# Substitutions in a minibinder against an ArsR-type helix-turn-helix protein

The binder covered a mostly helical surface of its target, an HTH arsR-type domain-containing protein, and extended onto the neighbouring strands and loops. This surface mixes positively charged side chains with polar and hydrophobic ones.

Target sequence: MQPMEDRLVALHAEVCKAMANPTRLKILDALRQGEQSVQALAKRLKVRKANLSQHLAILRQRGIAATRREGLNIYYRCANPKMLKACEILREVLLEQLAEGGRLMEQASQRPSARRARHSAAATMAAASEE

The starting design was an 88-residue minibinder that faced the target with helix 2, helix 3 and the loop between them.

Starting sequence: SDKEIRRETRKVFKKIAKIAKKALKFIGSKDKEVYDKLYIIYETVKASLKAEDNDVTVEDYADLAINAAKELAEIIANNEELLEFMAQ

The two are predicted to dock like this:
Amino acid sequence: MQPMEDRLVALHAEVCKAMANPTRLKILDALRQGEQSVQALAKRLKVRKANLSQHLAILRQRGIAATRREGLNIYYRCANPKMLKACEILREVLLEQLAEGGRLMEQASQRPSARRARHSAAATMAAASEE
Amino acid sequence: SDKEIRRETRKVFKKIAKIAKKALKFIGSKDKEVYDKLYIIYETVKASLKAEDNDVTVEDYADLAINAAKELAEIIANNEELLEFMAQ
């Protein structure tokens, strides 16, 4: 692998690491609506302002979020809308995986032997509880 | 240990806060772009010193401080008047 490709992979990993946090993913989702102040985000996400500010700074330091100051207020926005699109694609992948898991569980519960075993177990438990 | 890393990281945040505040007072209205960058660093550091239990890992906490220090150092190094002032 070329040295430039090694550096790109490392940078890619750092971006992914910055994104690997539920609070930071919720922040990015909130920023789809446009620029928001730290105070507005804290209220919307129900996160203490100081804790939120740390997460926002992590996103800013990795170039995922950008800032603007107006007086005593700091506003955050998504630096590149492609990052929001990437998050949407990953969410879609997760939803597809969950849907597949659900179908496999439904198929397993509909198999005659599995249905018969659960029916027998239910009957046994019902008989035991009569006493 | 995670406790030692957090303790040392807090010391770095405190140093950054002192330096950033001093730089903000010197810059004042002389350069809005530099002031805004310093202000964001200072507010980030203040928030990090006030933060309580959250899902920021010890690694994230340390990286935040290191990156804030690098950002502050670069701002000072690229502004000759500020560099001279801070060197006193």
């Amino acid at each position: 692998m070329q040295p430039m490709e090694d550096r790109l992979v490392a940078l890619h990993a750092e971006v992914c690491k910055a994104m690997a946090n539920p609070t930071r993913l919720k922040i990015l989702d909130a920023l789809r609506q446009g620029e928001q102040s730290v105070q507005a985000l804290a209220k919307r996400l129900k996160v203490r302002k100081a804790n939120l500010s740390q997460h926002l700074a992590i996103l800013r330091q990795r170039g995922i979020a950008a800032t603007r100051r107006e007086g005593l207020n700091i506003y955050y926005r998504c630096a590149n809308p492609k990052m929001l699109k990437a998050c949407e694609i990953l969410r879609e992948v997760l939803l597809e995986q969950l849907a597949e898991g659900g179908r496999l569980m439904e198929q397993a519960s509909q198999r005659p032997s599995a249905r018969r075993a659960r029916h027998s177990a239910a009957a046994t438990m019902a008989a035991a509880s009569e006493e | 240990s995670d406790k030692e890393i957090r303790r040392e990281t807090r010391k770095v945040f405190k140093k950054i806060a002192k330096i950033a505040k001093k730089a903000l007072k010197f810059i004042g209205s002389k350069d809005k772009e530099v002031y805004d960058k310093l202000y964001i660093i200072y507010e980030t550091v203040k928030a990090s010193l006030k933060a309580e239990d959250n899902d920021v890992t010890v690694e994230d906490y340390a990286d935040l401080a290191i990156n804030a220090a690098k950002e502050l150092a670069e701002i000072i190094a690229n502004n000759e008047e500020l560099l001279e002032f801070m060197a006193q």

All structures and effects described here were computed, and none was confirmed by experiment. Each variant carried substitutions in the binder and was built on and compared with the running best, initially the starting design.

1. I40D, in helix 2, lowered predicted affinity. The isoleucine had rested against target R60, T67 and I74. Aspartate hydrogen-bonded to T67 but lost I74, and binder Y39 let go of target L72. The new bond apparently did not repay the lost nonpolar contact.

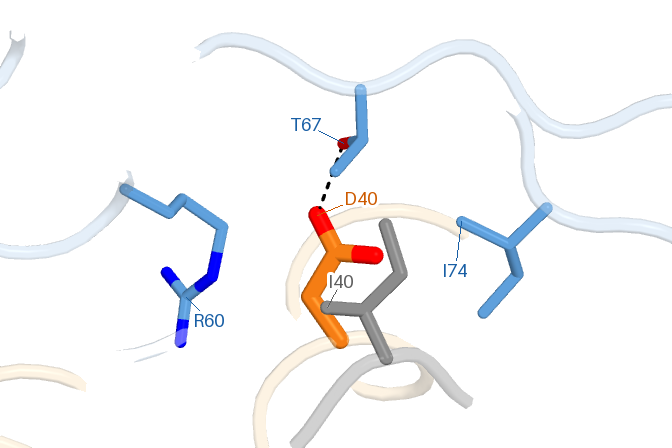
I40D beside target R60, T67 and I74, with the old side chain gray, the new one orange and target residues blue. Each close-up shows one of several predicted models, with close polar atoms joined by dashes; the description keeps to bonds found in a majority of the models.

2. I40H also had a negative predicted effect. Histidine kept target I74 and hydrogen-bonded to T67, but no longer touched R60. Each polar replacement thus covered only part of a patch that isoleucine spanned.

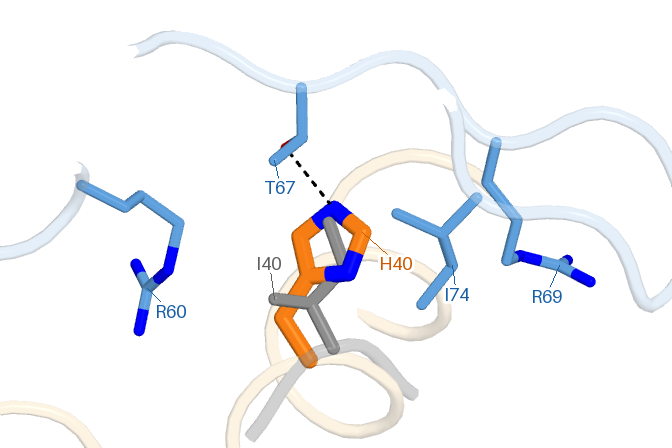
I40H with target R60, T67, R69 and I74.

3. I40M/A47G/Y61L, across helices 2 and 3, was expected to be a much weaker binder. Methionine kept the isoleucine's partners, and position 61 only grazed target Q54 before and after. Glycine gave up most of the contact with target A50 and may have loosened helix 2, but no single substitution could be blamed.

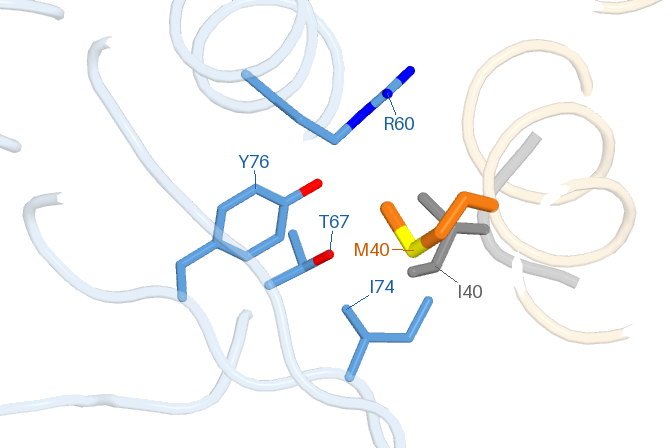
I40M with target R60, T67, I74 and Y76.

4. S48N, in helix 2, was predicted to be harmful. Asparagine stayed against target Q54 and added a hydrogen bond to it, while binder T44 lost target A57. The larger side chain may have disturbed how the helix sat.

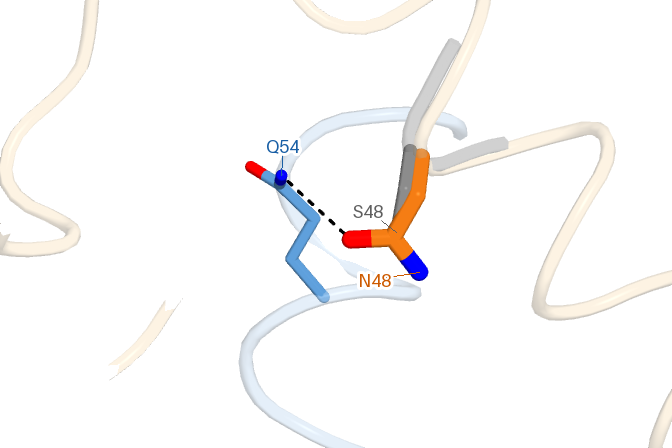
S48N beside target Q54.

5. S29G/T44D/N54D left predicted affinity about the same. In helix 2, D44 kept target A57 and formed a salt bridge with R60. Of the two loop positions, 54 moved its hydrogen bond from target N51 to H55, and 29 had no lasting contact either way. The starting design remained the running best.

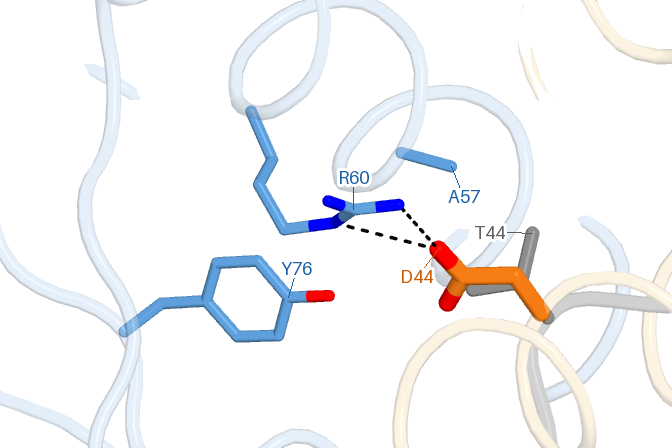
T44D with target A57, R60 and Y76.

6. A68S, in helix 3, raised predicted affinity and became the running best. Alanine had scarcely reached target Q61, whereas the serine hydroxyl hydrogen-bonded to it, and Q61 lost its bond to the backbone of binder L64. A small polar side chain plausibly suited the glutamine's amide.

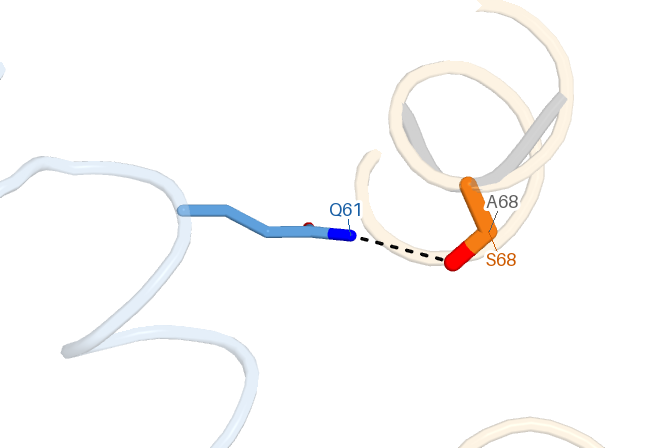
A68S beside target Q61.

7. E52P/D60E/S68K was far less likely to bind, by the model. Proline in the loop removed a salt bridge with target R48. In helix 3, E60 preserved the contacts with target R24 and I58, but K68 gave up the Q61 bond and brought a positive charge near target R60. Repulsion may have contributed.

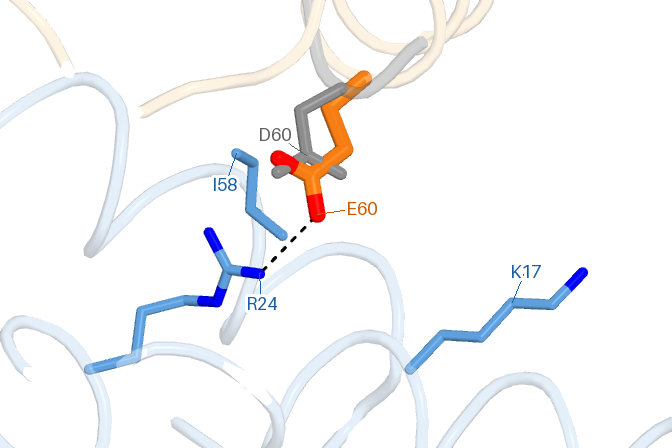
D60E with target K17, R24 and I58.

8. Y39A/A47W/A51Q, in helix 2 and the loop, had a strongly negative predicted effect. Removing the tyrosine ring cost the contacts with target L72 and I74, and Q51 lost the alanine's contact with target Q54. Tryptophan spread across target K49, A50 and S53, yet that wider reach did not rescue the variant.

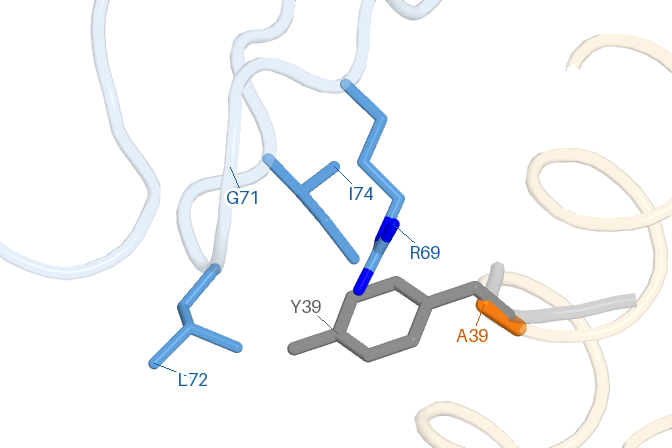
Y39A with target R69, G71, L72 and I74.

9. N54S, in the loop, was predicted to be harmless but no help, and was not kept. The asparagine had no stable partner in the running best. Serine hydrogen-bonded to target Q54, and binder D55 to target T23, but binder E52 lost its salt bridge with target R48, perhaps cancelling the gains.

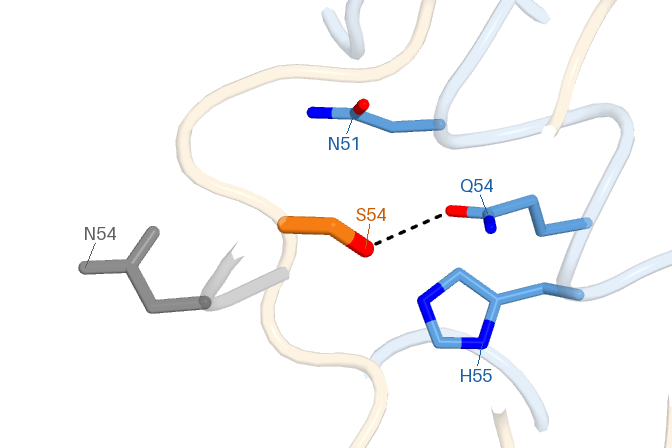
N54S near target N51, Q54 and H55, with the old binder laid onto the new pose.

10. A47I/D60R/D63N, in helices 2 and 3, made predicted affinity much lower. The binder could not be placed reliably, so its new contacts were unknown. The two aspartates had formed salt bridges with target R24 and K17, and reversing one charge while removing the other probably suited this basic patch poorly. Added bulk against target A50 may also have mattered.

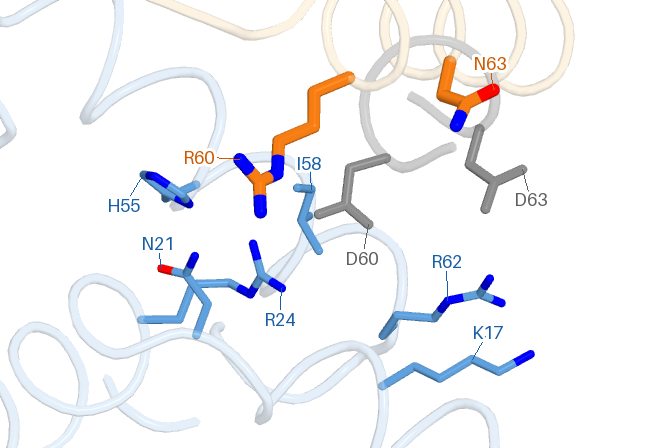
D60R/D63N with target K17, R24, I58 and nearby residues.

11. T44S/E52R/S68N, spread over helix 2, the loop and helix 3, had a roughly neutral predicted effect and was set aside. The binder shifted, its contacts with target A57 and R48 faded, and position 68 lost target Q61. Binder D63 also lost its salt bridge with target K17. The contacts did not explain why this was tolerated.

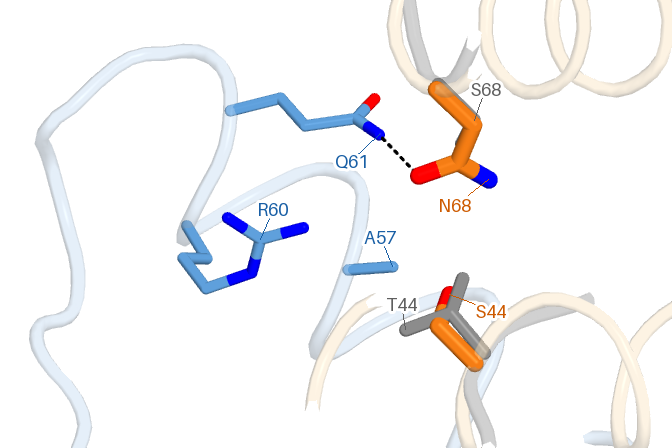
T44S/S68N with target A57, R60 and Q61.

12. Y39F/N54S/V56I was expected to be a stronger binder and became the running best. Phenylalanine still lay against target R69, L72 and I74, without the tyrosine's hydrogen bond to the L72 backbone. In the loop, S54 bonded to target Q54, and I56 kept the valine's partners, target Q54 and H55. Since N54S alone had been neutral, the gain probably involved one or both hydrophobic substitutions.

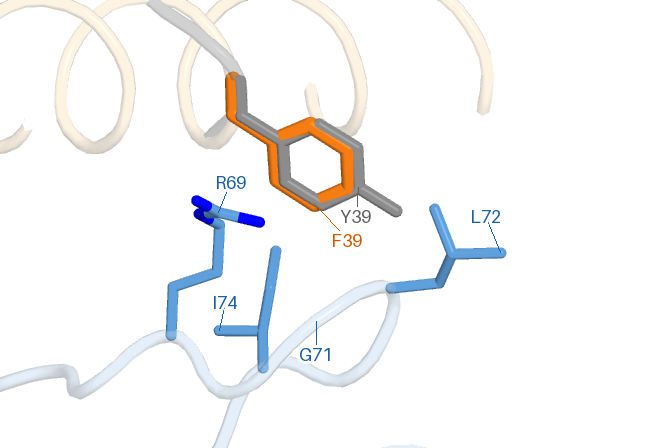
Y39F with target R69, G71, L72 and I74.

13. A51Y/D55T/N67H, in the loop and helix 3, was predicted to be very harmful. Y51 added a contact with target R48, and H67 one with target R62. However, T55 exchanged the hydrogen bond to target T23 for one to N51, while binder S54 and E59 lost their links to target Q54 and K17, respectively. Disruption of this polar network may have outweighed the additions.

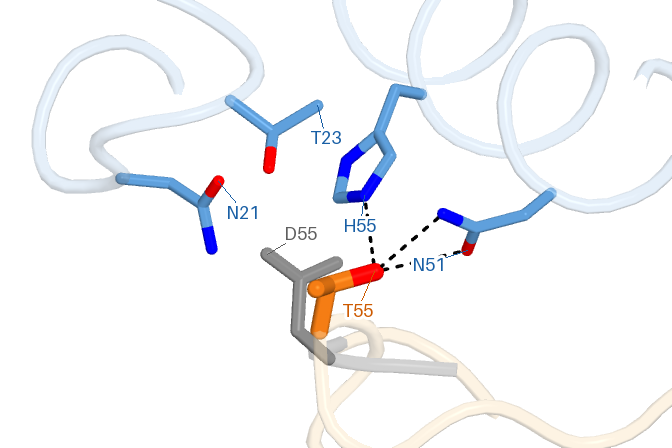
D55T with target N21, T23, N51 and H55.

14. D36Y, in helix 2, sharply lowered predicted affinity. Tyrosine hydrogen-bonded to target T67 and the backbone of R69, but could not replace the aspartate's salt bridge with R69. Binder Y35, F39 and E43 also lost contacts, suggesting that both the charge and the small size of aspartate mattered.

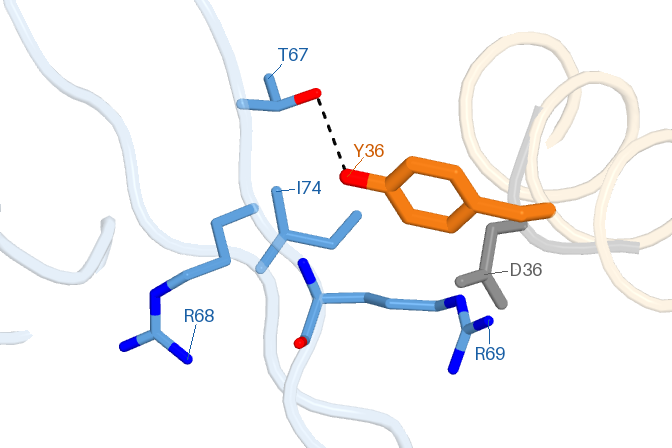
D36Y with target T67, R68, R69 and I74.

15. K50A, in helix 2, made little difference to predicted affinity and was not carried forward. Lysine and alanine both only brushed the target's A50, so there was probably little to lose.

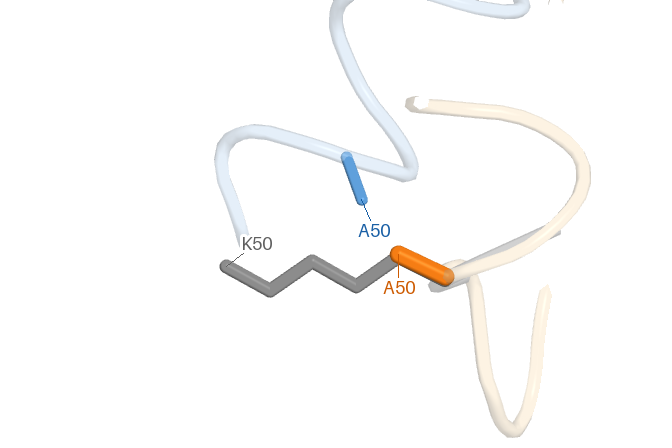
Binder K50A beside the target's A50.

16. F39S/T44W/S54Y was much less likely to bind, by the model. S39 hydrogen-bonded to target R69 but left L72 and I74, and Y54 traded the bond to target Q54 for contact with N51. W44 reached beyond target A57 to R60, Q61 and Y76, while binder I40 lost R60. Loss of the ring at 39 was again a plausible contributor.

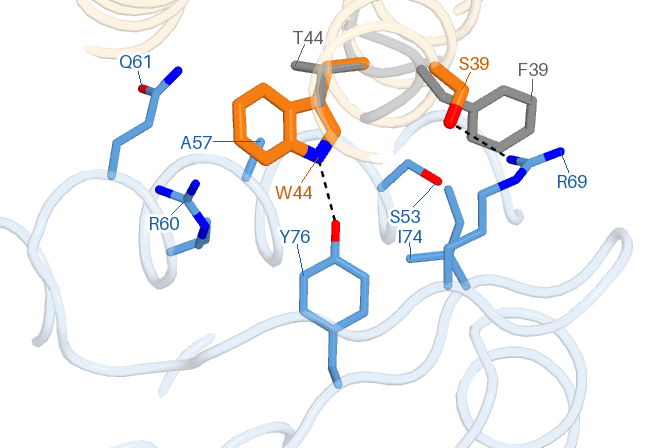
F39S/T44W with target A57, R60, Q61, R69, I74 and Y76.

17. I16L/E43D/V58A had a positive predicted effect and became the running best. In helix 2, the shorter D43 still touched target I74. Positions 16 and 58, in helices 1 and 3, had no persistent target contact before or after. Binder L64 gained target I58, but it had also done so in variants that brought no benefit, so the contacts left the improvement unexplained.

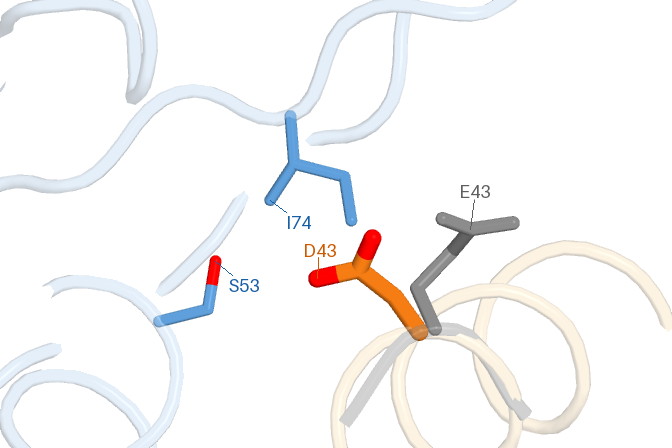
E43D with target S53 and I74.

18. F39A/D43L/K50A, all in helix 2, was expected to be a weaker binder. Leucine maintained the contact with target I74, while shortening residue 50 reduced its contact with target A50. A39 retained target R69 but lost L72 and I74. As K50A had been neutral earlier, the missing ring or the lost charge at 43 seemed the likelier cause.

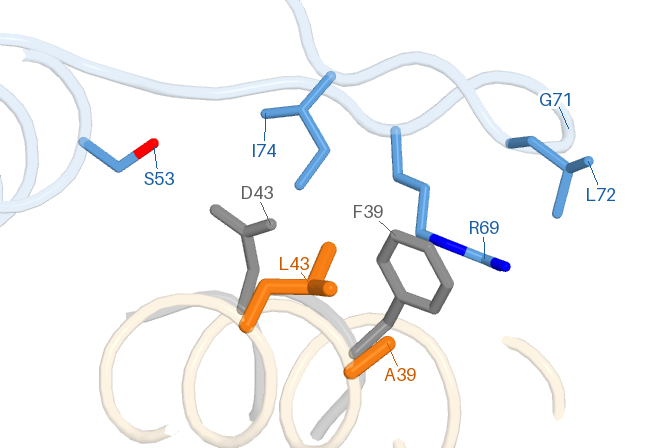
F39A/D43L with target S53, R69, L72 and I74.

The best design overall was variant 17, carrying I16L/Y39F/E43D/N54S/V56I/V58A/A68S. Its predicted affinity was much higher than that of the starting design, and its interface was modelled with confidence.

Final sequence: SDKEIRRETRKVFKKLAKIAKKALKFIGSKDKEVYDKLFIIYDTVKASLKAEDSDITAEDYADLAINSAKELAEIIANNEELLEFMAQ

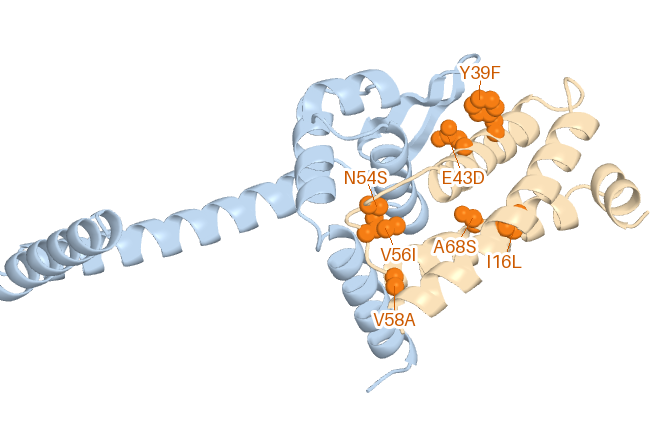
The final complex, with the target pale blue, the binder pale orange and side chains that differ from the start as orange spheres.

On helix 2, the predictions favored an aromatic ring at 39 against target R69, L72 and I74, isoleucine at 40 across target R60, T67 and I74, and aspartate at 36 paired with target R69. Small residues fared best at 47 and 48, although A47 was never replaced alone.

In the loop, the favored design placed polar S54 against target Q54, D55 against target T23 and H55, and hydrophobic I56 over target Q54 and H55. On helix 3, L64 covered target A57 and I58, and a small hydroxyl side chain at 68 met target Q61. Acidic residues matched the target's positive charges: binder E59 and D63 with K17, D60 with R24, and E71 with R60.

The predictions disfavored polar residues at 40, tyrosine at 36 and asparagine at 48. Combined substitutions also argued, less directly, against removing the ring at 39, replacing D55, or putting a positive charge at 60 or 68. An added hydrogen bond or a bulkier side chain seldom paid off when existing contacts were lost along the way.